The target was a HicA family addiction module toxin from Lactobacillaceae.

Target sequence: MVEYNFKKLSKMAKTKGFEVVRIKGSHHQFLNKTTRELVTIPNHGNNPIAKGTAQKIIKALGYK

Starting antibody Fv, with heavy (HC) and light (LC) chains each numbered sequentially: VH: QITLKESGPTLVKPTQTLTLTCTFSGFSADTDVYYLSWIRQPPGKALEWLASIFSDDDKHNNPSLKSRLTVTKDTSKNQVVLTMTNMDPVDTATYYCARADLEIFGTGGFDVWGQGTLVTVSS VL: DIQMTQSPSSLSTSVGDRVTITCRASQGVRNNFAWYQQKPGKAPKLLIYAASKLASGVASRFSGSGSGTDFTFTISSLQPEDVATYFCQQFRDGVDTFGQGTKLEIK

Folding the sequences together gives this model.
């Protein structure tokens, strides 16, 4: 079973052209300035992000 | 209540530089995530995107006009300024300022427009 | 560059009729796509965003569908106040590209 944390999802976001444009508490807002798509990734340190939330983020980043 | 208002000259001569100002209110220039654009429309013709600026000051220009356009933002005055060099009669159009709110999940279009200002380029 | 082909360029129909306007993008744009209404002398008004989502305050007779390259805008029952020019827009490639517009009139 693949677990996703903030570091892994952030790397995936950067690979798809997203960059952090704002941080609200633990929530990092990633923007792709070409497509104008905004994706929020929670930073729980090394702790896994809930599977459902991680899958929604992966889809929003364009991996699905 | 979000508003945008264009201001500047309504008549310029060929070869002159046009400077237009968009004054905005109702959202935070410093903390919100947005995309402000200049879009023009020649009489009876389609809309043409000119240039845009993100909330963090990154800029996008229409490649076909890139060398003529400069866009800047002054957050202390809530203003975005367009400069367009070497005006020609074909540049006669209504010039609009428009905003896209980027904090909506998914993709949004330009949800707020100014009233537009007609700029005539004539001798 | 992504080209936008909008059809028809003009349309004349009756109050109560169903209106359909189409746009085709030369490349896939997913749902980075919007529809606007513009009345004479006025700024455009956003009707549909994300290809199919109704903008706030917009009447439910307006709808959009499609993704990728083929997009459809529909007015289910034309009202007199819907006389306007309608434009599509794509923004997938960092460039905002508008269709040439469809002028809608009532017979």
């Amino acid at each position: 079973m693949v677990e996703y944390n903030f570091k892994k999802l952030s790397k995936m976001a950067k690979t798809k052209g997203f960059e952090v444009v704002r941080i609200k508490g633990s929530h990092h807002q990633f923007l792709n300035k070409t497509t104008r798509e905004l994706v929020t990734i929670p930073n729980h340190g090394n702790n896994p992000i809930a599977k459902g939330t991680a899958q929604k983020i992966i889809k929003a980043l364009g991996y699905k | 209540q979000i508003t945008l208002k264009e201001s500047g000259p309504t008549l310029v001569k060929p070869t002159q530089t046009l400077t237009l100002t968009c004054t905005f209110s109702g959202f935070s220039a410093d903390t919100d995530v947005y995309y402000l654009s200049w879009i023009r429309q020649p009489p009876g013709k389609a809309l043409e995107w000119l240039a845009s600026i993100f909330s963090d000051d990154d800029k996008h220009n229409n490649p076909s006009l890139k060398s003529r356009l400069t866009v800047t933002k002054d957050t202390s005055k809530n203003q975005v300024v367009l400069t367009m060099t070497n005006m020609d009669p074909v540049d006669t159009a209504t010039y609009y300022c428009a905003r896209a709110d980027l904090e909506i999940f998914g993709t949004g279009g330009f949800d707020v427009w100014g009233q537009g200002t007609l700029v005539t380029v004539s001798s | 560059d992504i080209q936008m082909t909008q059809s028809p360029s003009s349309l004349s129909t009756s109050v109560g009729d169903r209106v359909t306007i189409t746009c085709r993008a030369s490349q896939g744009v997913r749902n980075n796509f919007a529809w606007y209404q513009q009345k004479p002398g006025k700024a455009p008004k956003l009707l549909i965003y994300a290809a199919s989502k109704l903008a706030s305050g917009v009447a439910s007779r307006f709808s959009g569908s499609g993704s990728g390259t083929d997009f459809t805008f529909t007015i289910s029952s034309l009202q007199p106040e819907d006389v306007a020019t309608y434009f599509c827009q794509q923004f997938r490639d960092g460039v905002d590209t508008f269709g040439q517009g469809t002028k809608l009139e009532i017979k």

All structures and outcomes described here were computed, and none was measured.

The first step combined HC Val33Leu + LC Phe91Leu + LC Asp93Asn + LC Asp96Gly. HC Val33 had rested against target Val21 and Arg22, and LC Asp93 had grazed target Thr34. LC Phe91 had packed against target Arg36, with which LC Asp96 formed a salt bridge. Evaluating the set suggested poorer binding, so the starting design remained the running best. HC Leu33 extended its reach to target Gln29 and Leu38, but both LC contacts with Arg36 disappeared, as did that of HC Leu102. Stripping several partners from this arginine probably outweighed the added packing.

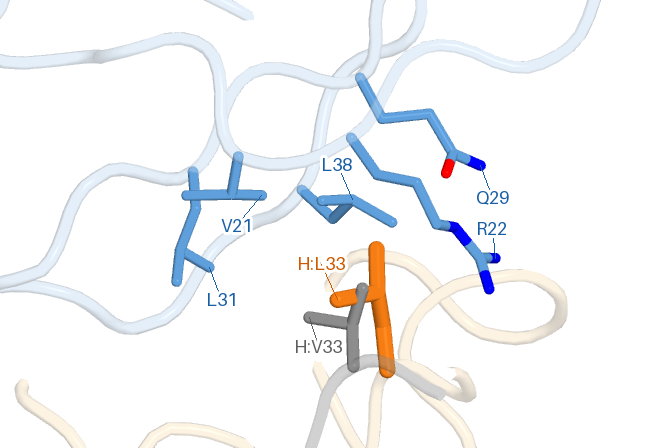
HC Val33Leu near target Val21, Arg22, Gln29 and Leu38, with the old side chain gray, the new one orange and target residues blue. Here and below, any dashes link polar atoms that lie close in one sampled model; the description keeps to bonds found in a majority of the models.

HC Tyr35Leu + HC Leu102Val changed two residues that lay against target Arg36, the second also touching target Leu31. Carrying this pair, the binder was predicted to interact more weakly than the running best. HC Leu35 still met Arg36, but the shorter HC Val102 only brushed target Leu38, and HC Phe54 lost its Arg36 contact. The smaller side chains apparently left the arginine less well enclosed.

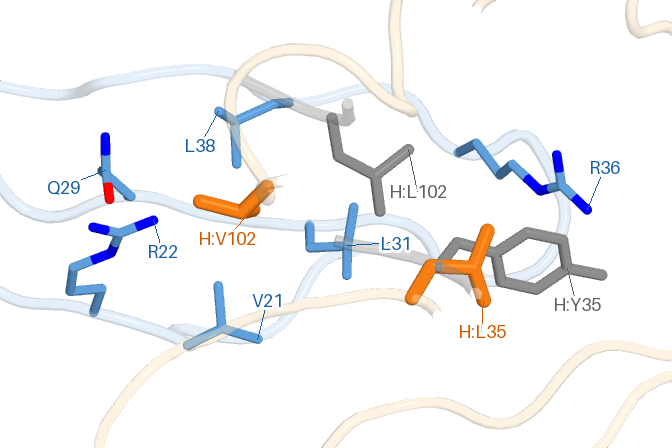
HC Tyr35Leu + HC Leu102Val near target Leu31, Arg36 and Leu38.

Next came HC Ser55Trp + HC Ala100Ile + HC Gly106Asn + LC Gly94Ser. None of the three HC residues had made a lasting target contact, while LC Gly94 had shared a backbone hydrogen bond with target Thr34. The computed verdict was better binding, and all four replacements entered the running best.

HC Trp55 now covered target Val21 and Leu31, and HC Asn106 met target Leu38. HC Ile100 found no stable partner on the target, and LC Ser94 lost the Thr34 bond. New hydrogen bonds joined HC Tyr35 and the LC Asp93 backbone to target Arg36, and LC Asn32 to target Glu37. Burying hydrophobic strand residues under a broad indole ring plausibly helped, although no single replacement could be credited.

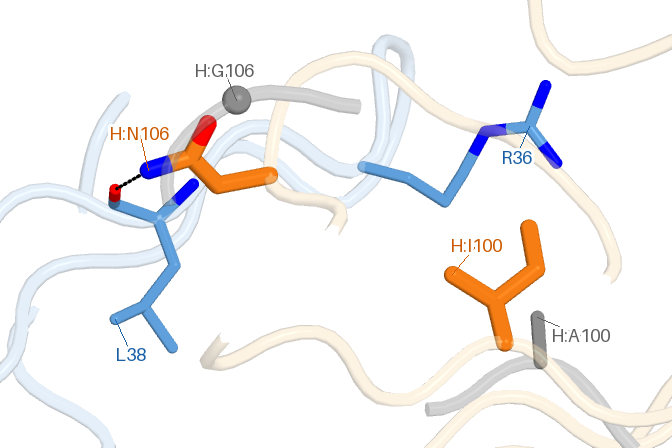
HC Ala100Ile + HC Gly106Asn, shown with target Arg36 and Leu38.

HC Val33Ala + HC Tyr35Ser + HC Asp56Glu + LC Arg92Lys altered four contacting residues. The valine had touched target Arg22, the tyrosine had held target Arg36, and the aspartate and arginine had formed salt bridges with target Lys33 and Glu37, respectively. In this variant, predicted recognition was far poorer than in the running best. No reliable arrangement of the complex emerged, so new contacts could not be assigned. Since the charges were conserved, the two truncations were reasonable suspects.

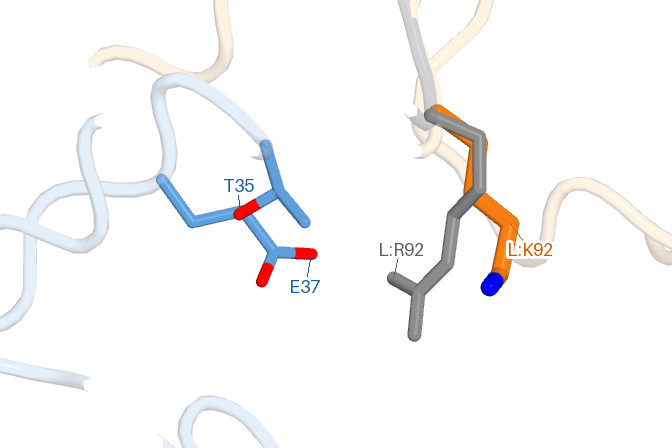
LC Arg92Lys, shown with target Thr35 and Glu37.

The following step made HC Val33Glu + HC Phe54Tyr + HC Asp58Glu + HC Leu102Gln. Between them, the three original nonpolar residues had covered target Arg22, Leu31, Lys33 and Arg36, while HC Asp58 had paired with Lys33. Modelling suggested much poorer binding, and the set was discarded. The binder could not be placed with confidence, leaving it a conjecture that the added polarity disrupted nonpolar packing.

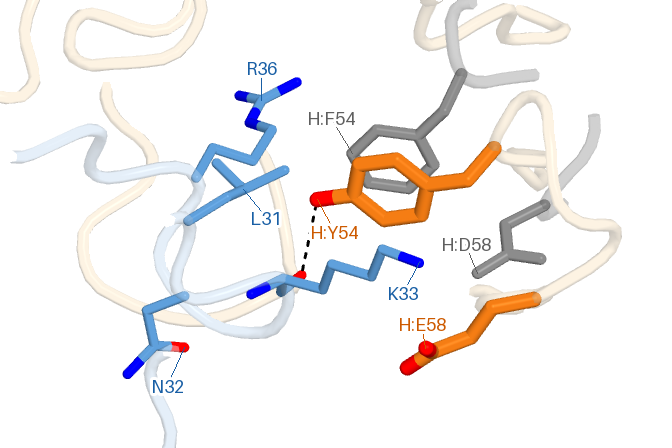
HC Phe54Tyr + HC Asp58Glu, shown with target Leu31, Lys33 and Arg36.

HC Val33Ala + LC Asp93Lys replaced a valine lying against target Arg22 and an aspartate whose backbone bonded to target Arg36. With these replacements, the modelled interaction was far weaker than that of the running best. HC Ala33 still reached Arg22, but LC Lys93 lost the hydrogen bond and only skimmed target Thr34 and Arg36. A positive charge near the arginine may have been unfavorable, and alanine offered less surface to bury.

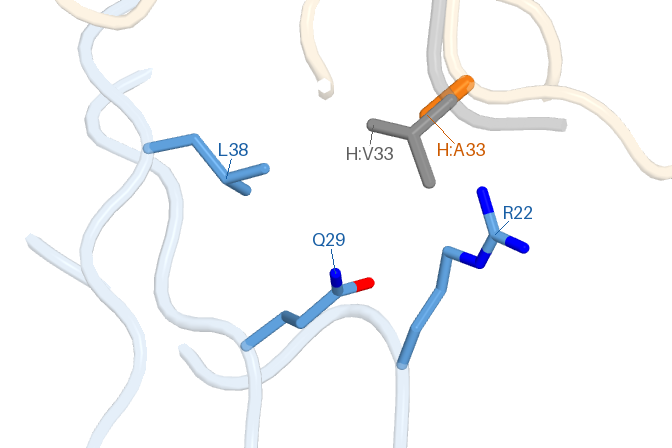
HC Val33Ala near target Arg22, Gln29 and Leu38.

HC Thr31Trp was tried alone, at a residue that bonded to target Arg22 through its backbone. The prediction came out worse, and threonine stayed. Tryptophan preserved that bond but added no packing of its own. Elsewhere, LC Phe91 gained packing against target Arg36, while the hydrogen bonds from LC Asn32 to target Glu37 and from LC Asp93 to Arg36 were lost. The bulky ring may have shifted how the whole binder sat.

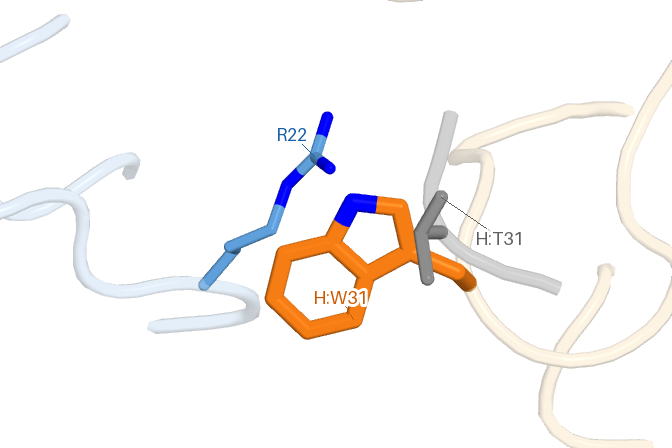
HC Thr31Trp beside target Arg22.

In HC Asp58Gly + LC Phe91Asp, the outgoing aspartate had formed a salt bridge with target Lys33, and the phenylalanine backbone had bonded to target Arg36. This variant was expected to recognize the target less well than the running best. LC Asp91 kept the backbone bond, whereas HC Gly58 scarcely reached Lys33. Losing both the charge pair and the packing at that lysine was the most visible explanation.

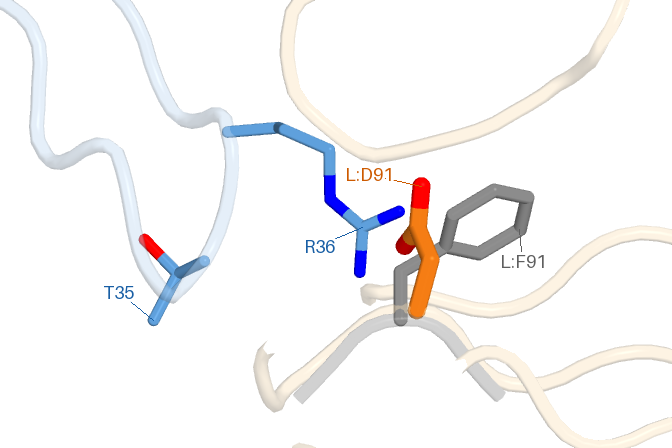
LC Phe91Asp near target Thr35 and Arg36.

HC Thr107Gly + LC Phe91Leu changed a threonine in faint contact with target Glu37, along with the same phenylalanine bonded to target Arg36. Assessment of the pair suggested better binding, and both replacements were carried forward. HC Gly107 lightly touched target Thr35, Arg36 and Glu37, and LC Leu91 retained the backbone bond. These contacts did not explain the gain, though reduced bulk might have let the two CDR3 loops settle more comfortably.

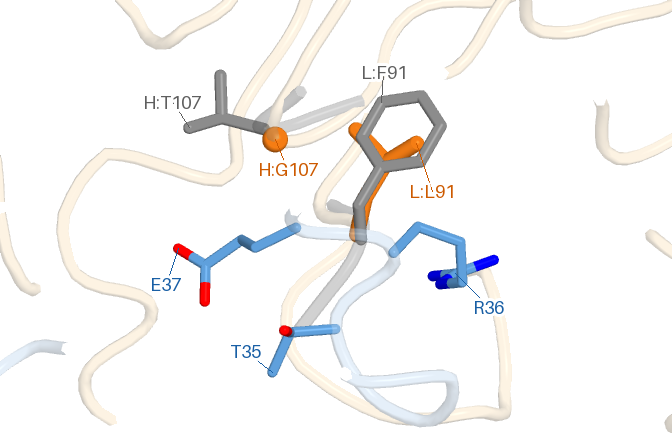
HC Thr107Gly + LC Phe91Leu near target Thr35, Arg36 and Glu37.

HC Tyr35Arg exchanged a residue that both lay against target Arg36 and hydrogen bonded to it. Carrying arginine here, the binder had a far weaker predicted interaction than the running best. No dependable bound structure was obtained. The replacement presumably put a repelling positive charge where an aromatic ring and hydroxyl had suited the target arginine.

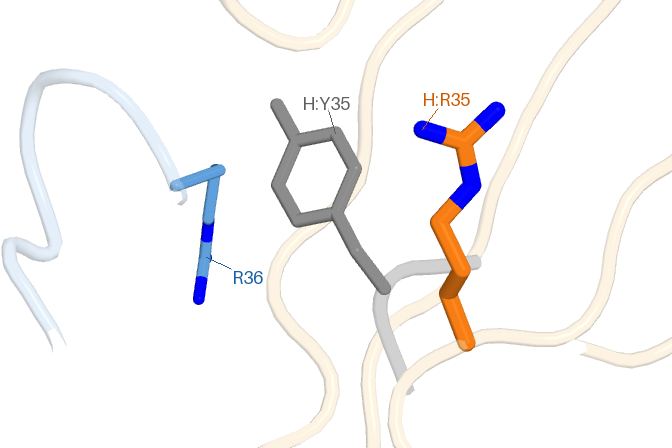
HC Tyr35Arg, shown with target Arg36.

The next step joined HC Asp58Glu + HC Gly107Arg + LC Leu91Gly + LC Arg92Gly. HC Asp58 had paired with target Lys33, and HC Gly107 had skirted target residues 35 to 37. LC Leu91 had bonded to target Arg36, while LC Arg92 had touched target Thr35 and paired with Glu37. The calculation suggested poorer binding, so none was kept.

HC Glu58 and LC Gly91 preserved their predecessors' bonds, and HC Arg107 made a backbone bond to Arg36 and packed against Glu37. However, LC Gly92 lost the salt bridge, HC Phe54 came away from target Leu31 and Arg36, and HC Glu103 released target Gln29. Those losses probably exceeded the gains.

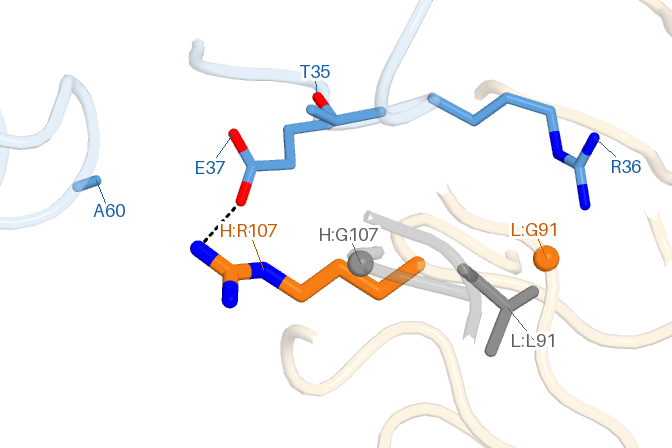
HC Gly107Arg + LC Leu91Gly near target Thr35, Arg36 and Glu37.

HC Val33Leu was then made by itself, where valine packed only against target Arg22. In this variant, predicted recognition improved, and it became the running best. Leucine kept Arg22 and also reached target Leu38, while HC Trp55 gained target Lys33 and HC Leu102 lost target Leu31. The extra carbon likely filled space over the target's strands. The same replacement had belonged to the losing set in the first step, showing how companions or background can mask a useful change.

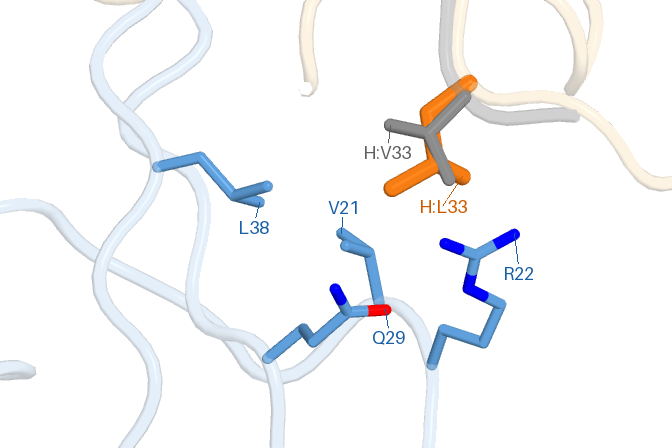
HC Val33Leu near target Val21, Arg22, Gln29 and Leu38.

HC Asp32Thr + HC Asp58Glu + LC Leu91Phe + LC Asp96Leu followed. HC Asp32 had grazed target Arg22, and HC Asp58 had paired with target Lys33. The LC residues had held target Arg36 by a backbone bond and a salt bridge, respectively. The computed verdict was little difference, and the running best stood. HC Glu58 and LC Phe91 maintained their interactions, but HC Thr32 lost contact and LC Leu96 gave up the salt bridge. New hydrogen bonds from HC His60 to Arg36 and the Lys33 backbone may have compensated.

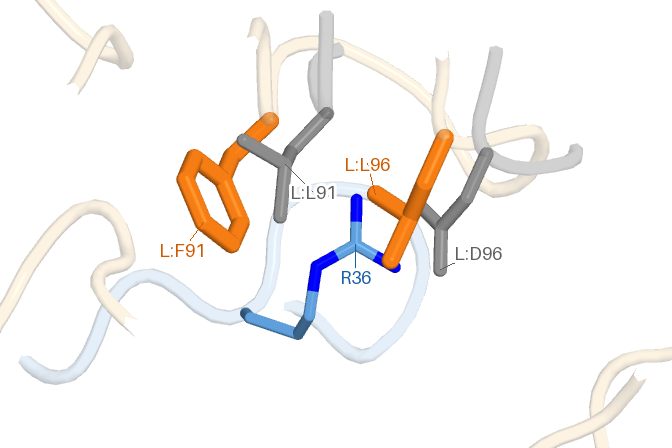
LC Leu91Phe + LC Asp96Leu beside target Arg36.

Another step combined HC Tyr35Trp + HC His60Glu + HC Asn106Trp + LC Asp93Tyr. HC Tyr35 and LC Asp93 had hydrogen bonded to target Arg36, and HC His60 had brushed target Lys33. HC Asn106 by now lay against target Glu37 and Leu38, bonding to the latter's backbone. Evaluation suggested much poorer binding, and the set was dropped. HC Trp35 still touched Arg36 but without a hydrogen bond, and HC Trp106 had no consistent contact. LC Tyr93 kept its backbone bond, and HC Glu60 remained peripheral. The tryptophans seemed unable to reproduce the polar fit of the smaller residues.

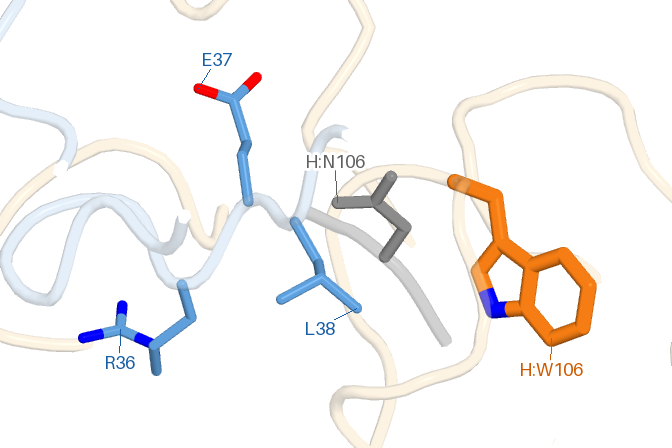
HC Asn106Trp, shown with target Arg36, Glu37 and Leu38.

HC Leu33Tyr enlarged the side chain that spanned target Arg22 and Leu38. With tyrosine, the binder was predicted to hold the target more weakly than the running best. The ring kept both contacts, added target Val21 and hydrogen bonded to target Gln29, so the contacts alone did not account for the decline. Crowding or the cost of burying a hydroxyl might have been responsible.

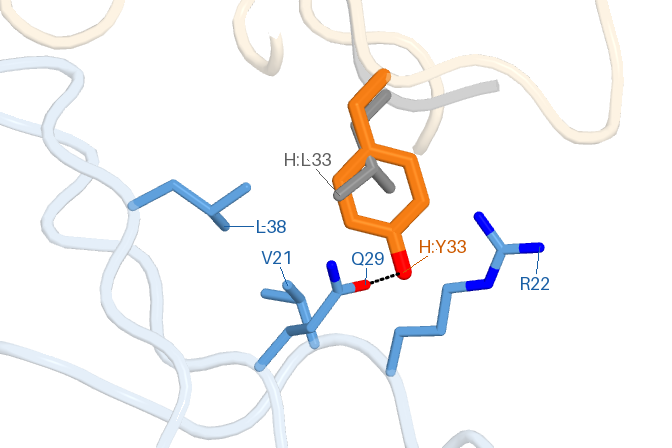
HC Leu33Tyr near target Val21, Arg22, Gln29 and Leu38.

HC Phe54Tyr + HC Asp58Thr + HC Leu102Phe + HC Glu103Asp involved two loops. In CDR-H2, the phenylalanine had covered target Leu31 and Lys33, and the aspartate had paired with Lys33. In CDR-H3, the leucine had met target Arg36, and the glutamate had engaged target Arg22, Gln29 and Leu38. The prediction was far worse than for the running best.

HC Tyr54 gained a bond to the Lys33 backbone and HC Phe102 reached Leu31, but HC Thr58 traded its salt bridge for a hydrogen bond. HC Asp103 retained only its Arg22 salt bridge, and HC Thr31 lost its bond to that arginine. Shorter reach at HC 103 and lost charge at HC 58 plausibly contributed.

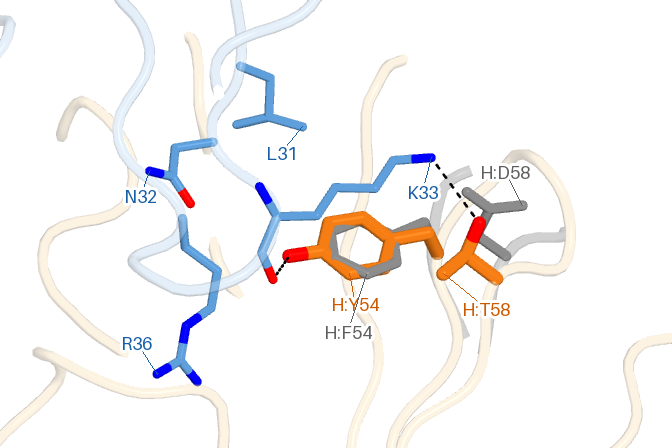
HC Phe54Tyr + HC Asp58Thr near target Leu31, Lys33 and Arg36.

HC Phe54Tyr + LC Arg30His replaced the ring over target Leu31 and Lys33, together with an arginine at the fringe of target Glu37 and Gly62. In this variant, computed recognition was poorer than in the running best. HC Tyr54 kept its packing, added target Arg36 and again bonded to the Lys33 backbone, while LC His30 only grazed Glu37. The contacts offered no clear cause, though hydroxyl burial or weaker attraction to Glu37 could have mattered.

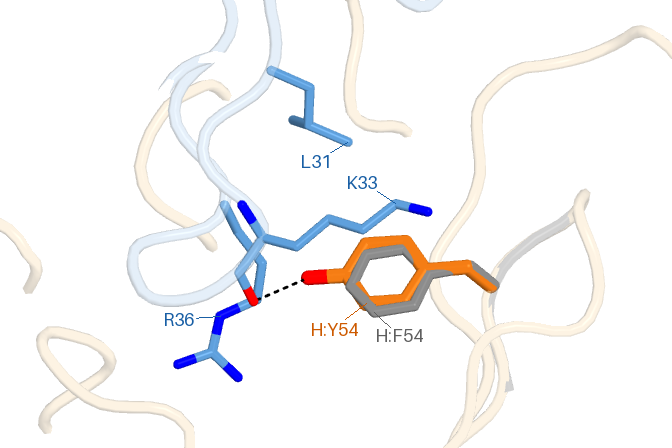
HC Phe54Tyr near target Leu31, Lys33 and Arg36.

The best design overall carried HC Val33Leu + HC Ser55Trp + HC Ala100Ile + HC Gly106Asn + HC Thr107Gly + LC Phe91Leu + LC Gly94Ser. It was predicted to bind far better than the starting design, with a confidently modelled interface.

Final sequence: VH: QITLKESGPTLVKPTQTLTLTCTFSGFSADTDLYYLSWIRQPPGKALEWLASIFWDDDKHNNPSLKSRLTVTKDTSKNQVVLTMTNMDPVDTATYYCARIDLEIFNGGGFDVWGQGTLVTVSS VL: DIQMTQSPSSLSTSVGDRVTITCRASQGVRNNFAWYQQKPGKAPKLLIYAASKLASGVASRFSGSGSGTDFTFTISSLQPEDVATYFCQQLRDSVDTFGQGTKLEIK

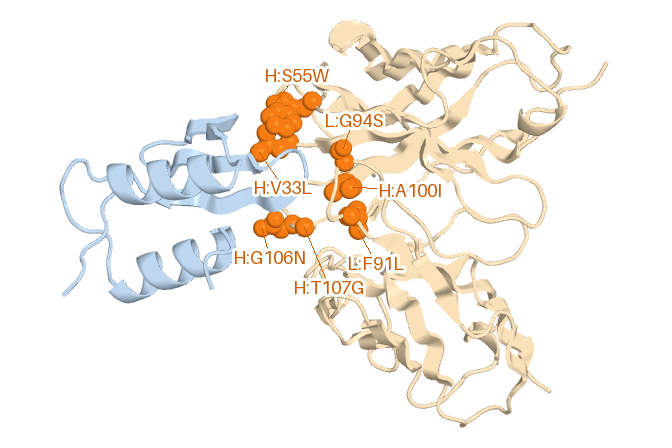
The whole final complex, with the target pale blue, the binder pale orange and side chains that differ from the start as orange spheres.

Taken together, the predictions favored a binder that surrounded target Arg36. HC Tyr35 supplied a ring and a hydrogen bond, HC Leu102 supplied aliphatic packing, and the backbones of HC Gly107, LC Leu91 and LC Asp93 added hydrogen bonds. LC Asp96 contributed a salt bridge, which appeared dispensable in a variant where other bonds formed. Over target Val21, Leu31 and Leu38, the preferred surface was largely hydrophobic, with leucine at HC 33, phenylalanine at HC 54 and tryptophan at HC 55, alongside HC Asn106 bonding to the Leu38 backbone.

Around this center, the favored designs kept complementary charges: HC Asp56 and an acidic HC 58 for target Lys33, HC Glu103 for target Arg22, and LC Arg92 for target Glu37. Single replacements argued against arginine at HC 35, tryptophan at HC 31 and tyrosine at HC 33. Combined replacements cautioned, less specifically, against shrinking HC 33, 35 or 103, placing lysine at LC 93, or adding a hydroxyl at HC 54. Extra contacts alone did not ensure better predicted binding.